# Fitting a minibinder to an acidic site on a DUF3052 protein

A helix-borne arginine with glutamates for neighbours stands out in this largely acidic site. The target is a DUF3052 domain-containing protein from Streptomyces, and an 89-residue minibinder meets it with strands and loops.

Target sequence: MADSTGLTLARRLGFRAGQVVMEIGYHDDVDQMLREDIENVTGQLMVDEEHRGWVDVVLLWHRQDDGDLADILADAIPPLADEGYVLILTPQPGREGHVARYAIVEALPATTLAQDPTELGDWTVLRLVGPRTKY

Starting binder: SRDYSGLSDEEVRELVREILERNGVRVPPDLEVRRASPNSFKARLSPESFRGVRPRRLYTDDDGYVVVYVNPNLGQFSIIRPRRRRRRR

Co-folded model of the target and the binder:
């Protein structure tokens, strides 16, 4: 009964049962409620960068002092499965560590698109997808 | 899924101990546990606690402890990778 609202949030961000999610940038400032919701939806713990194999989603907590975003994405995208995507979470505007949307867009690989941002507590979420696959 | 948000500190400690022990971790009597969210927890253990766990990289904090994240609904734990050091300049 009490889990319907939390599952709705992770499902709105595109999480589904069975997905393998790679988490990058965990620290004490992350949204622990979102993490719990994601794991309840997927049915498994998130993996870190030592994971070998394909992943369905990369969940990237990114703050201004976390290093070069383009380099981070260059390492994070290759393990993505064909229909995989990246969620970048940056602190909301005005909060410490916020990374502006234009800076995120400038760091994207040439064929990667950013979707409209979603506000989530102390974080802004951007979804990145690769080139449109044929339907 | 079970809701663990109402457990006392002692009940949480015993729950986390049980999960870690099922996963091969040798848990000391003085386990330190913190609640990370209503249904997830963190604990700190020495690296020696992991001798019986399948080989994996052990990340440690500045004091030499392994920090774990525990999800009781999944009955599993993961080792928290330290964030890269904050800028010193």
């Amino acid at each position: 009964m009490a889990d319907s609202t939390g599952l709705t949030l992770a499902r709105r961000l595109g999480f589904r049962a069975g997905q393998v999610v790679m988490e990058i940038g965990y620290h004490d400032d992350v949204d622990q409620m979102l993490r719990e919701d994601i794991e309840n939806v997927t049915g498994q713990l998130m993996v870190d960068e030592e994971h070998r194999g394909w992943v369905d989603v990369v969940l990237l907590w990114h703050r201004q002092d976390d290093g070069d975003l383009a380099d981070i994405l260059a390492d994070a995208i290759p393990p993505l499965a064909d229909e995989g995507y990246v969620l970048i979470l940056t602190p909301q505007p005005g909060r410490e560590g916020h990374v502006a949307r234009y800076a995120i867009v400038e760091a994207l690989p040439a064929t990667t698109l950013a979707q409209d941002p979603t506000e989530l507590g102390d974080w802004t979420v951007l979804r990145l997808v690769g080139p449109r696959t044929k339907y | 899924s079970r809701d663990y948000s109402g457990l006392s500190d002692e009940e949480v400690r015993e729950l986390v101990r049980e999960i870690l022990e099922r996963n091969g971790v040798r848990v000391p009597p003085d386990l330190e546990v913190r609640r990370a969210s209503p249904n997830s927890f963190k604990a700190r253990l020495s690296p020696e606690s992991f001798r019986g766990v399948r080989p994996r990289r052990l990340y440690t904090d500045d004091d030499g402890y392994v920090v774990v994240y525990v999800n009781p609904n999944l009955g599993q734990f993961s080792i928290i990778r330290p964030r890269r050091r904050r800028r010193r300049r």

The structures and binding effects described here are computed, and none has been measured in the lab. Each step mutates the best binder so far, which I call the incumbent.

## The face against the target helix

Step 1 changes asparagine 39 to tryptophan and asparagine 71 to tyrosine, and the modelled interface deteriorates sharply. In the incumbent, loop residue Asn39 hydrogen bonds to target Glu36 through both backbone and side chain, while Asn71 on strand 3 bonds to target Glu39 and touches Leu45. The variant cannot be placed reliably on the target. Bulky rings may not fit these polar contacts, though either mutation could be responsible.

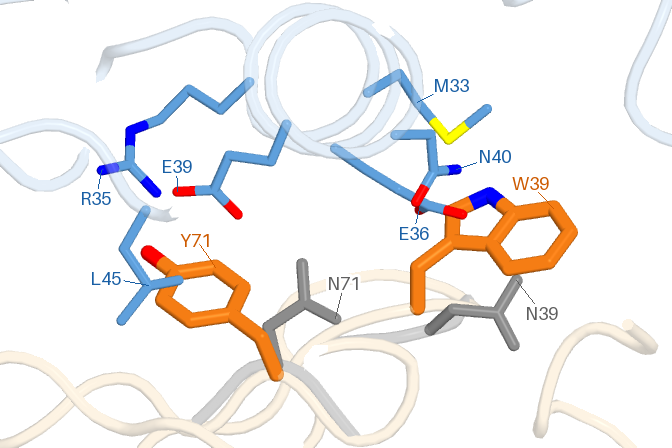
Asparagine 39 to tryptophan and asparagine 71 to tyrosine, overlaid on the earlier pose near target Glu36 and Glu39, with old side chains gray, new ones orange and target residues blue. Here and below, any dashes link polar atoms that lie close in one sampled model; some don't hold up in repeat predictions, and the text doesn't count them.

Step 2, alanine 36 to leucine, is predicted to strengthen binding greatly. Both side chains rest against target Gln32 from strand 1, so no new partner appears. Leucine probably covers more of the glutamine than a methyl group can. Leu36 joins the incumbent.

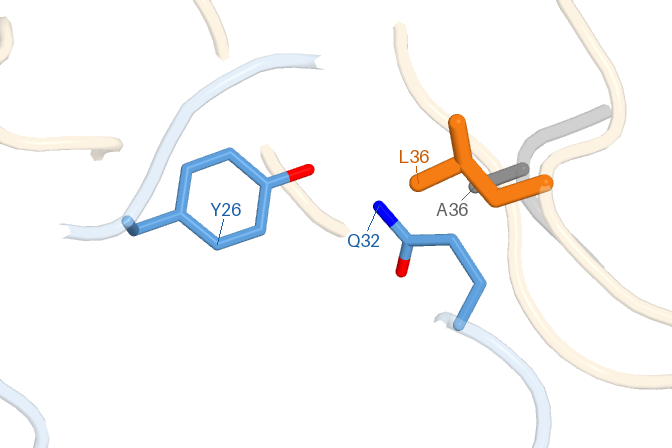
Alanine 36 to leucine, beside target Tyr26 and Gln32.

Step 3 pairs tyrosine 69 to histidine with serine 78 to arginine, and predicted affinity is higher. On strand 3, Tyr69 lay against target Arg35, Glu39 and Leu45, hydrogen bonding to Glu39. Histidine instead meets target Tyr26 and bonds to Arg35.

On strand 4, Ser78 only grazed target Leu45, whereas arginine reaches target Met46 and forms a salt bridge with Glu23. That reach plausibly offsets its closeness to the positive target Arg35 and the loss of a bridge from binder Lys42 to target Asp28. Both mutations carry forward, with their shares of the gain unresolved.

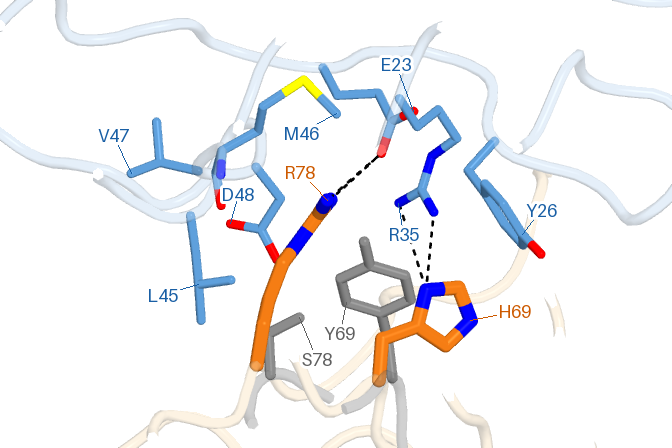
Tyrosine 69 to histidine and serine 78 to arginine, among target Glu23, Tyr26, Arg35 and Met46.

## The basic tail and the strands

Step 4 takes arginine 85 to proline, leaving predicted affinity about the same. This tail arginine has no steady partner in the incumbent, and proline only brushes target Asp65. Binder Arg56 picks up a contact with target Glu50 to no evident benefit, and the incumbent stays.

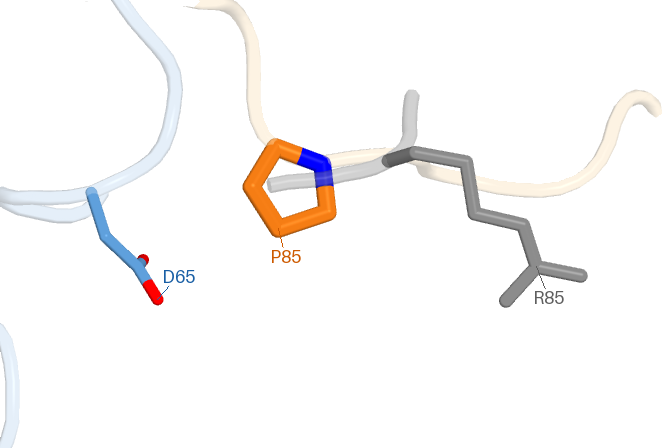
Arginine 85 to proline, near target Asp65.

Step 5 reverts leucine 36 to alanine and histidine 69 to tyrosine, which is predicted to weaken binding. Alanine still touches target Gln32, and tyrosine hydrogen bonds to target Arg35 and Glu39. The bridge from binder Lys42 returns, but binder Arg78 leaves target Met46. The restored polar contacts evidently do not make up the difference, although this pair cannot show which reversion is costly.

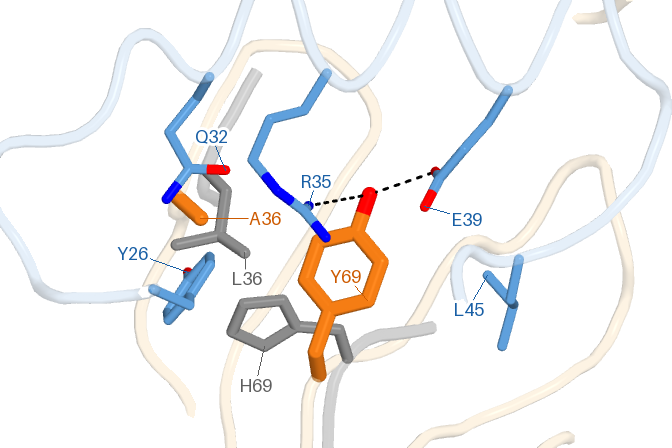
Leucine 36 to alanine and histidine 69 to tyrosine, with target Tyr26, Gln32, Arg35 and Glu39.

In step 6, glutamine 76 to isoleucine and arginine 83 to proline make predicted affinity much lower. Position 76, on strand 4, touches target Leu45 either way. In the tail, proline keeps the contact with target His27 but gives up arginine's salt bridges to target Asp65 and Asp66. Losing that charge pairing is the likelier cause, though proline's rigidity or the isoleucine may contribute.

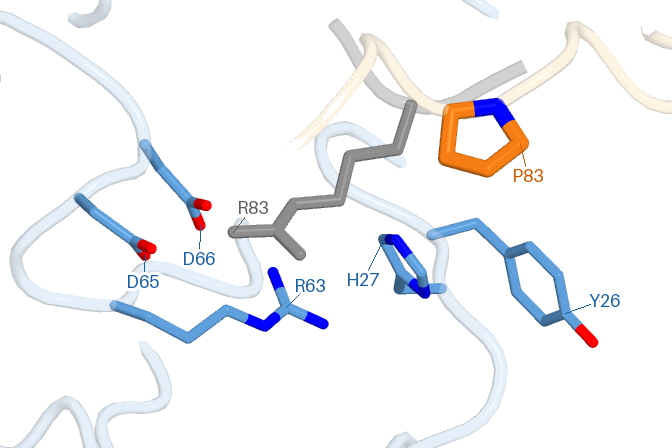
Arginine 83 to proline, facing target His27, Arg63, Asp65 and Asp66.

With serine 37 to methionine and arginine 83 to aspartate in step 7, the modelled interface deteriorates severely. Methionine on strand 1 spreads over target Gln32, Met33 and Glu36 but lacks serine's hydrogen bond to Glu36. Aspartate breaks the bridges from position 83 and puts negative charge beside target Asp66. Binder Pro38 and Arg81 also lose their packing against target Met33 and Glu49, respectively. Charge reversal looks unsuitable here, but its effect is not isolated.

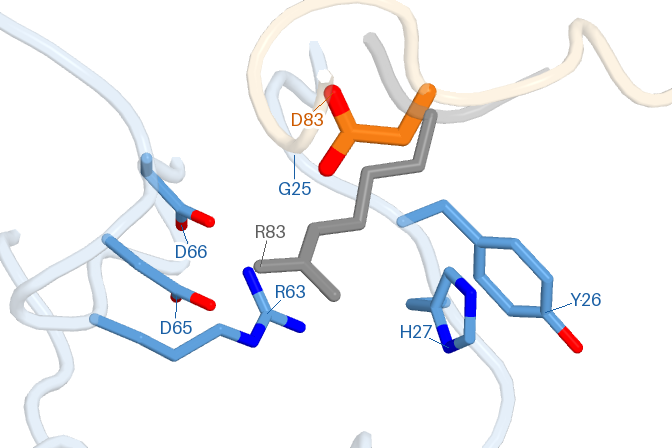
Arginine 83 to aspartate, near target His27, Asp65 and Asp66.

Step 8 combines leucine 36 to alanine with histidine 69 to glutamate and is predicted to weaken binding greatly. Alanine stays on target Gln32. Glutamate forms a salt bridge with target Arg35, but it loses histidine's contact with target Tyr26 and sits close to target Glu39. Pairing with that arginine apparently means paying for its acidic surroundings.

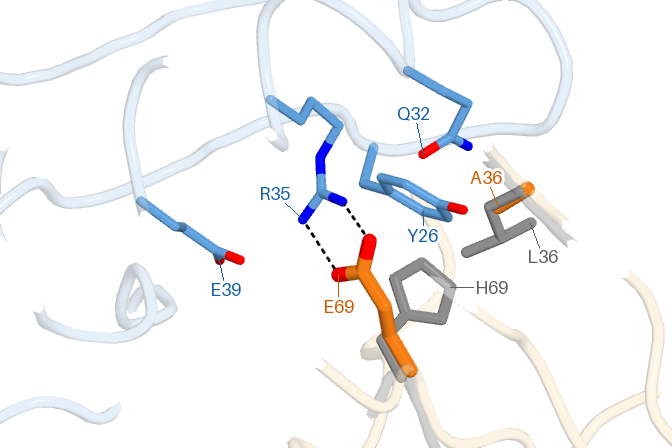
Leucine 36 to alanine and histidine 69 to glutamate, beside target Tyr26, Gln32, Arg35 and Glu39.

Step 9 changes leucine 36 to alanine alone, and predicted affinity is lower. The contact with target Gln32 persists and binder Lys42 regains its bridge, while binder Arg78 slips off target Met46. Leucine may therefore help seat the neighbouring strands as well.

This is a useful control. The larger loss in step 8 suggests an added penalty from glutamate at binder position 69. The loss in step 5 could come from alanine alone, so histidine's advantage over tyrosine remains unproven.

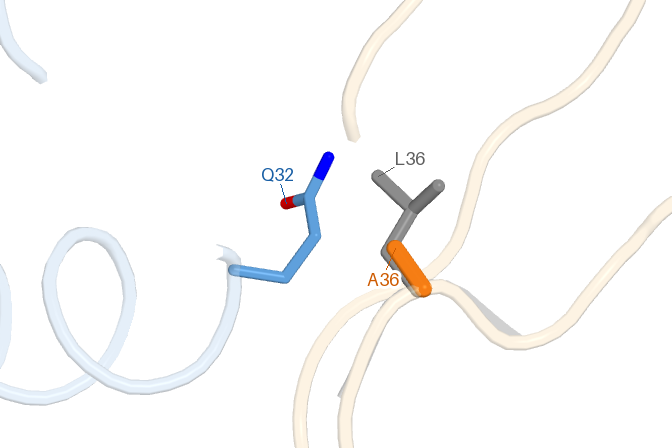
Leucine 36 to alanine, against target Gln32.

Step 10 makes leucine 36 to alanine together with arginine 78 to glutamate, and predicted affinity is far lower. Alanine again touches target Gln32. Glutamate trades the bridge to target Glu23 for one to Arg35, and lies near the negative charges of target Glu23 and Glu39. Since the loss exceeds that from alanine alone, an acid seems poorly suited to this position too.

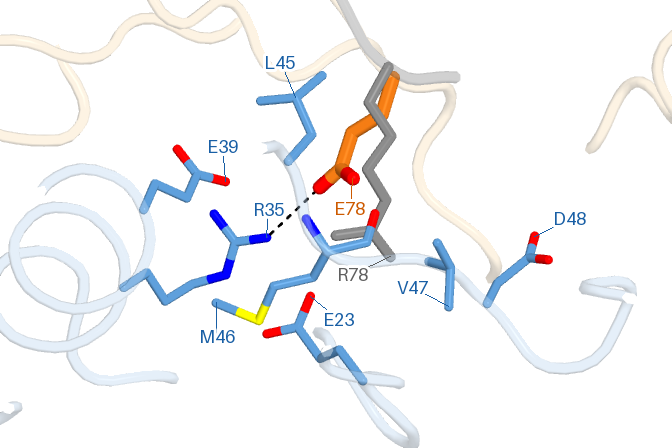
Arginine 78 to glutamate, among target Glu23, Arg35 and Glu39.

## Strand 4 and the outer loops

Step 11, arginine 54 to proline, leaves the modelled interface essentially unchanged. Neither residue holds a contact with the target from this loop, which probably explains the indifference. The proline is not kept.

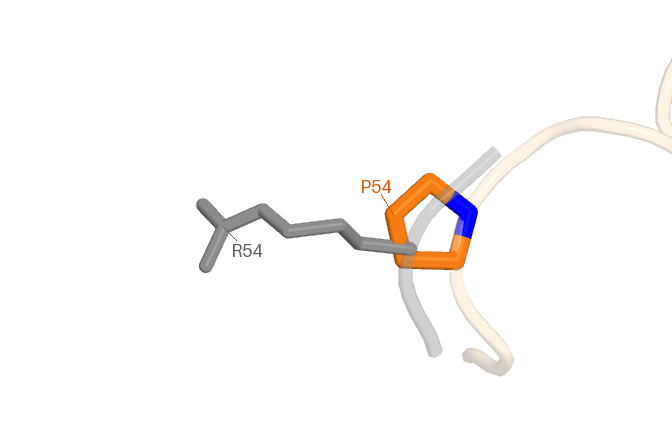
Arginine 54 to proline, with no target residue close enough to draw.

Changing arginine 78 to valine in step 12 is predicted to weaken binding. Valine touches target Leu45 but gives up both the Glu23 bridge and the Met46 contact. Gains elsewhere, including a backbone hydrogen bond from binder Arg83 to target Tyr26, do not compensate. This single mutation supports a role for arginine's length and charge.

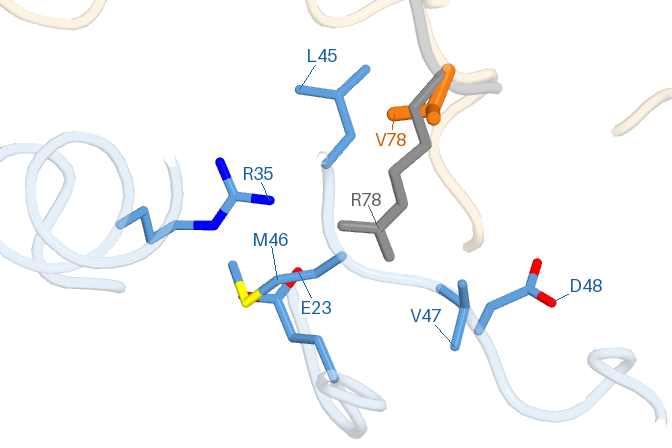
Arginine 78 to valine, with target Glu23, Leu45 and Met46.

Step 13 converts tyrosine 59 to aspartate, and predicted affinity hardly moves. The loop tyrosine only skims target Asp48 and Glu50, and aspartate has no steady partner, so there seems little to lose. Binder Arg81 also stops packing against target Glu49 without evident cost. The incumbent keeps Tyr59.

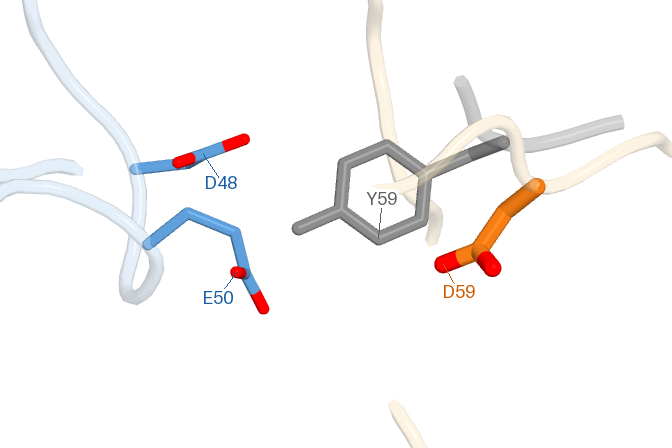
Tyrosine 59 to aspartate, near target Asp48 and Glu50.

Step 14 brings glutamine 76 to arginine and arginine 81 to methionine, and the modelled interface improves. Position 76 still rests on target Leu45. In the loop after strand 4, Arg81 touched target Glu49 and bridged to Glu50, whereas methionine lies along target Asp48, Glu49 and Glu50.

Even acidic residues offer carbon atoms to pack against, which may be worth more than an exposed salt bridge. Binder Arg76 also preserves the overall positive charge. Neither mutation is tested alone, and both enter the incumbent.

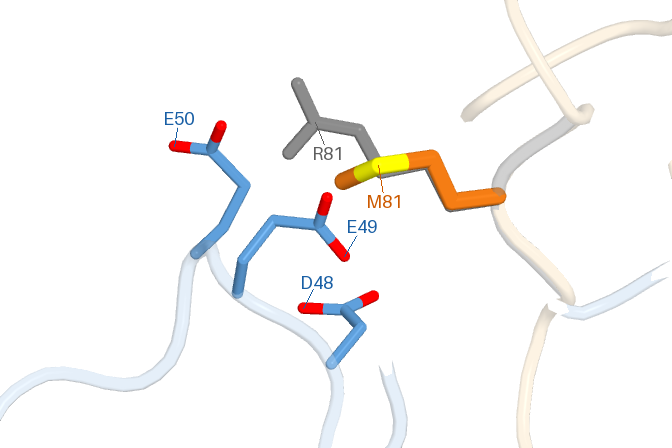
Arginine 81 to methionine, alongside target Asp48, Glu49 and Glu50.

## Polar contacts at the centre and rim

Step 15, asparagine 39 to isoleucine, is predicted to weaken binding drastically. No dependable bound arrangement emerges, so the new contacts are unknown. Isoleucine cannot reproduce asparagine's side-chain hydrogen bond to target Glu36, and its branching may strain the loop. Together with step 1, this points to binder Asn39 as an anchor.

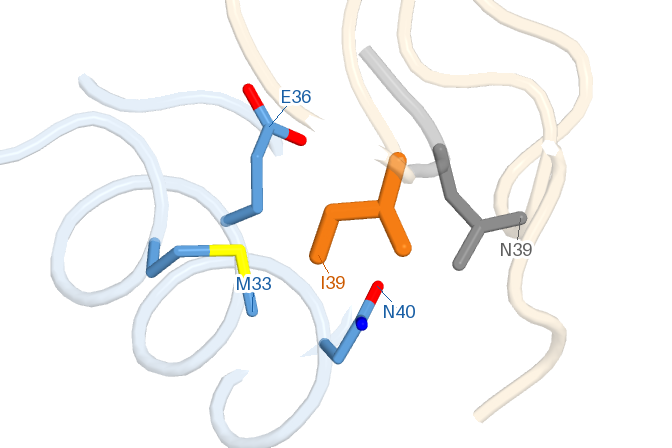
Asparagine 39 to isoleucine, near target Met33, Glu36 and Asn40.

After arginine 57 to leucine and histidine 69 to tryptophan in step 16, predicted affinity is much lower. The incumbent's loop residue Arg57 bridges to target Glu50, and its His69 contacts target Tyr26 and Arg35. Leucine removes the charge and tryptophan may crowd the site, but the variant's placement is too uncertain to tell which matters.

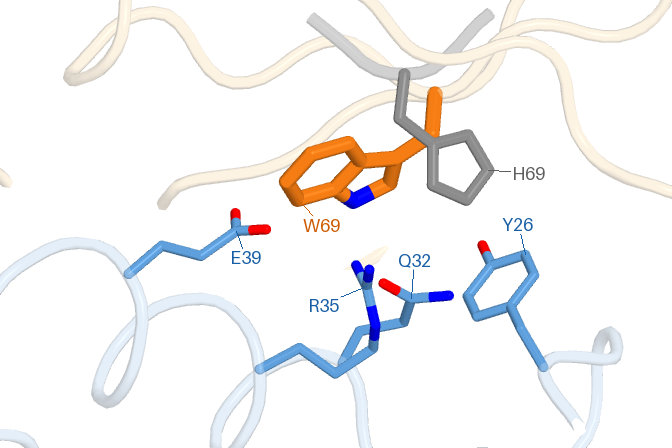
Histidine 69 to tryptophan, beside target Tyr26, Arg35 and Glu39.

Step 17 changes arginine 78 to leucine, and the modelled interface deteriorates greatly. Arginine reaches target Glu23 and Met46, while the leucine variant finds no convincing position. As with valine, losing the salt bridge is a plausible cause. The contacts do not explain why the drop is larger here.

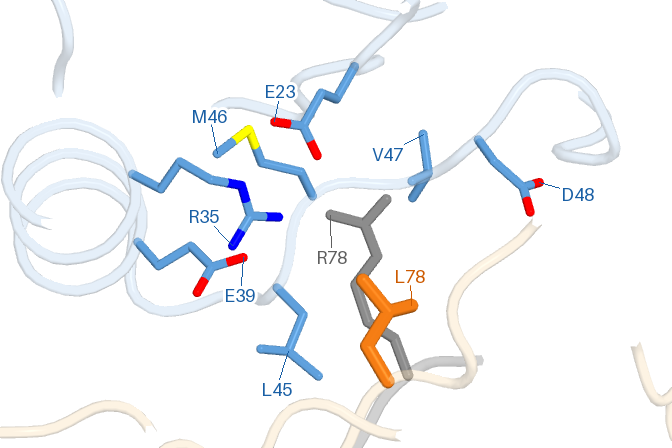
Arginine 78 to leucine, among target Glu23, Arg35, Leu45 and Met46.

Step 18 joins lysine 42 to glutamine with arginine 85 to proline, and predicted affinity stays level. Lys42 on strand 2 has no steady partner in this incumbent, and glutamine only grazes target Tyr26. Proline removes a bridge that binder Arg85 now makes to target Asp65, and binder Tyr59 loses a hydrogen bond to target Asp48. These contacts appear dispensable, and the incumbent stands.

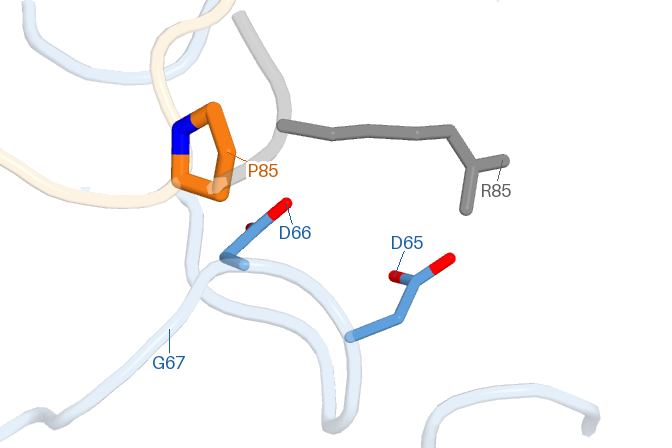
Arginine 85 to proline, near target Asp65, Asp66 and Gly67.

## The whole interface

The best design is the incumbent from step 14, with a confidently modelled interface and much higher predicted affinity than the start. Its new residues are Leu36, His69, Arg76, Arg78 and Met81.

Final binder: SRDYSGLSDEEVRELVREILERNGVRVPPDLEVRRLSPNSFKARLSPESFRGVRPRRLYTDDDGYVVVHVNPNLGRFRIIMPRRRRRRR

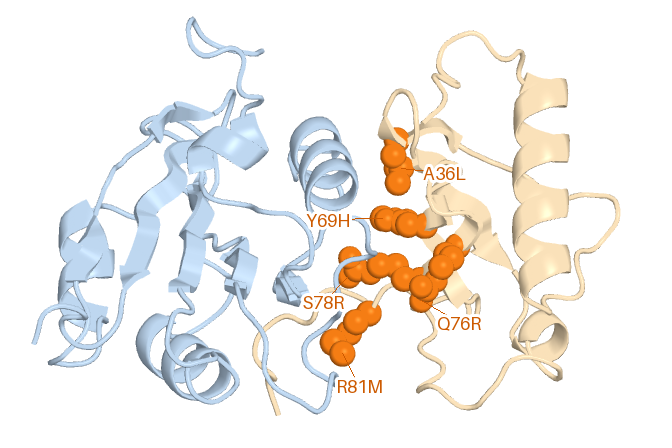
The final complex, with the target pale blue, the binder pale orange and side chains that differ from the start as orange spheres.

Along the target helix, the predictions favor leucine over alanine at binder position 36, against target Gln32, and a small hydrogen-bonding asparagine at binder position 39, against target Glu36. They also favor a long, positive arginine at binder position 78, reaching target Glu23 and Met46. Single mutations support each of these choices.

Paired mutations give softer support for the rest. They favor a modest polar ring at binder position 69, beside target Tyr26 and Arg35, and binder Arg83 facing target Asp65 and Asp66. Binder Arg76 and Met81 are favored together, along the target loop from Leu45 to Glu50. Binder Ser37, Arg57 and Asn71 keep their polar contacts, though their individual worth is untested.

The predictions disfavor acids at binder positions 69 and 78, and probably 83, as well as hydrophobic replacements at 39 and 78. The mutations tried at binder positions 42, 54, 59 and 85 make little difference, so positive charge appears to help only where it is well placed on this acidic surface.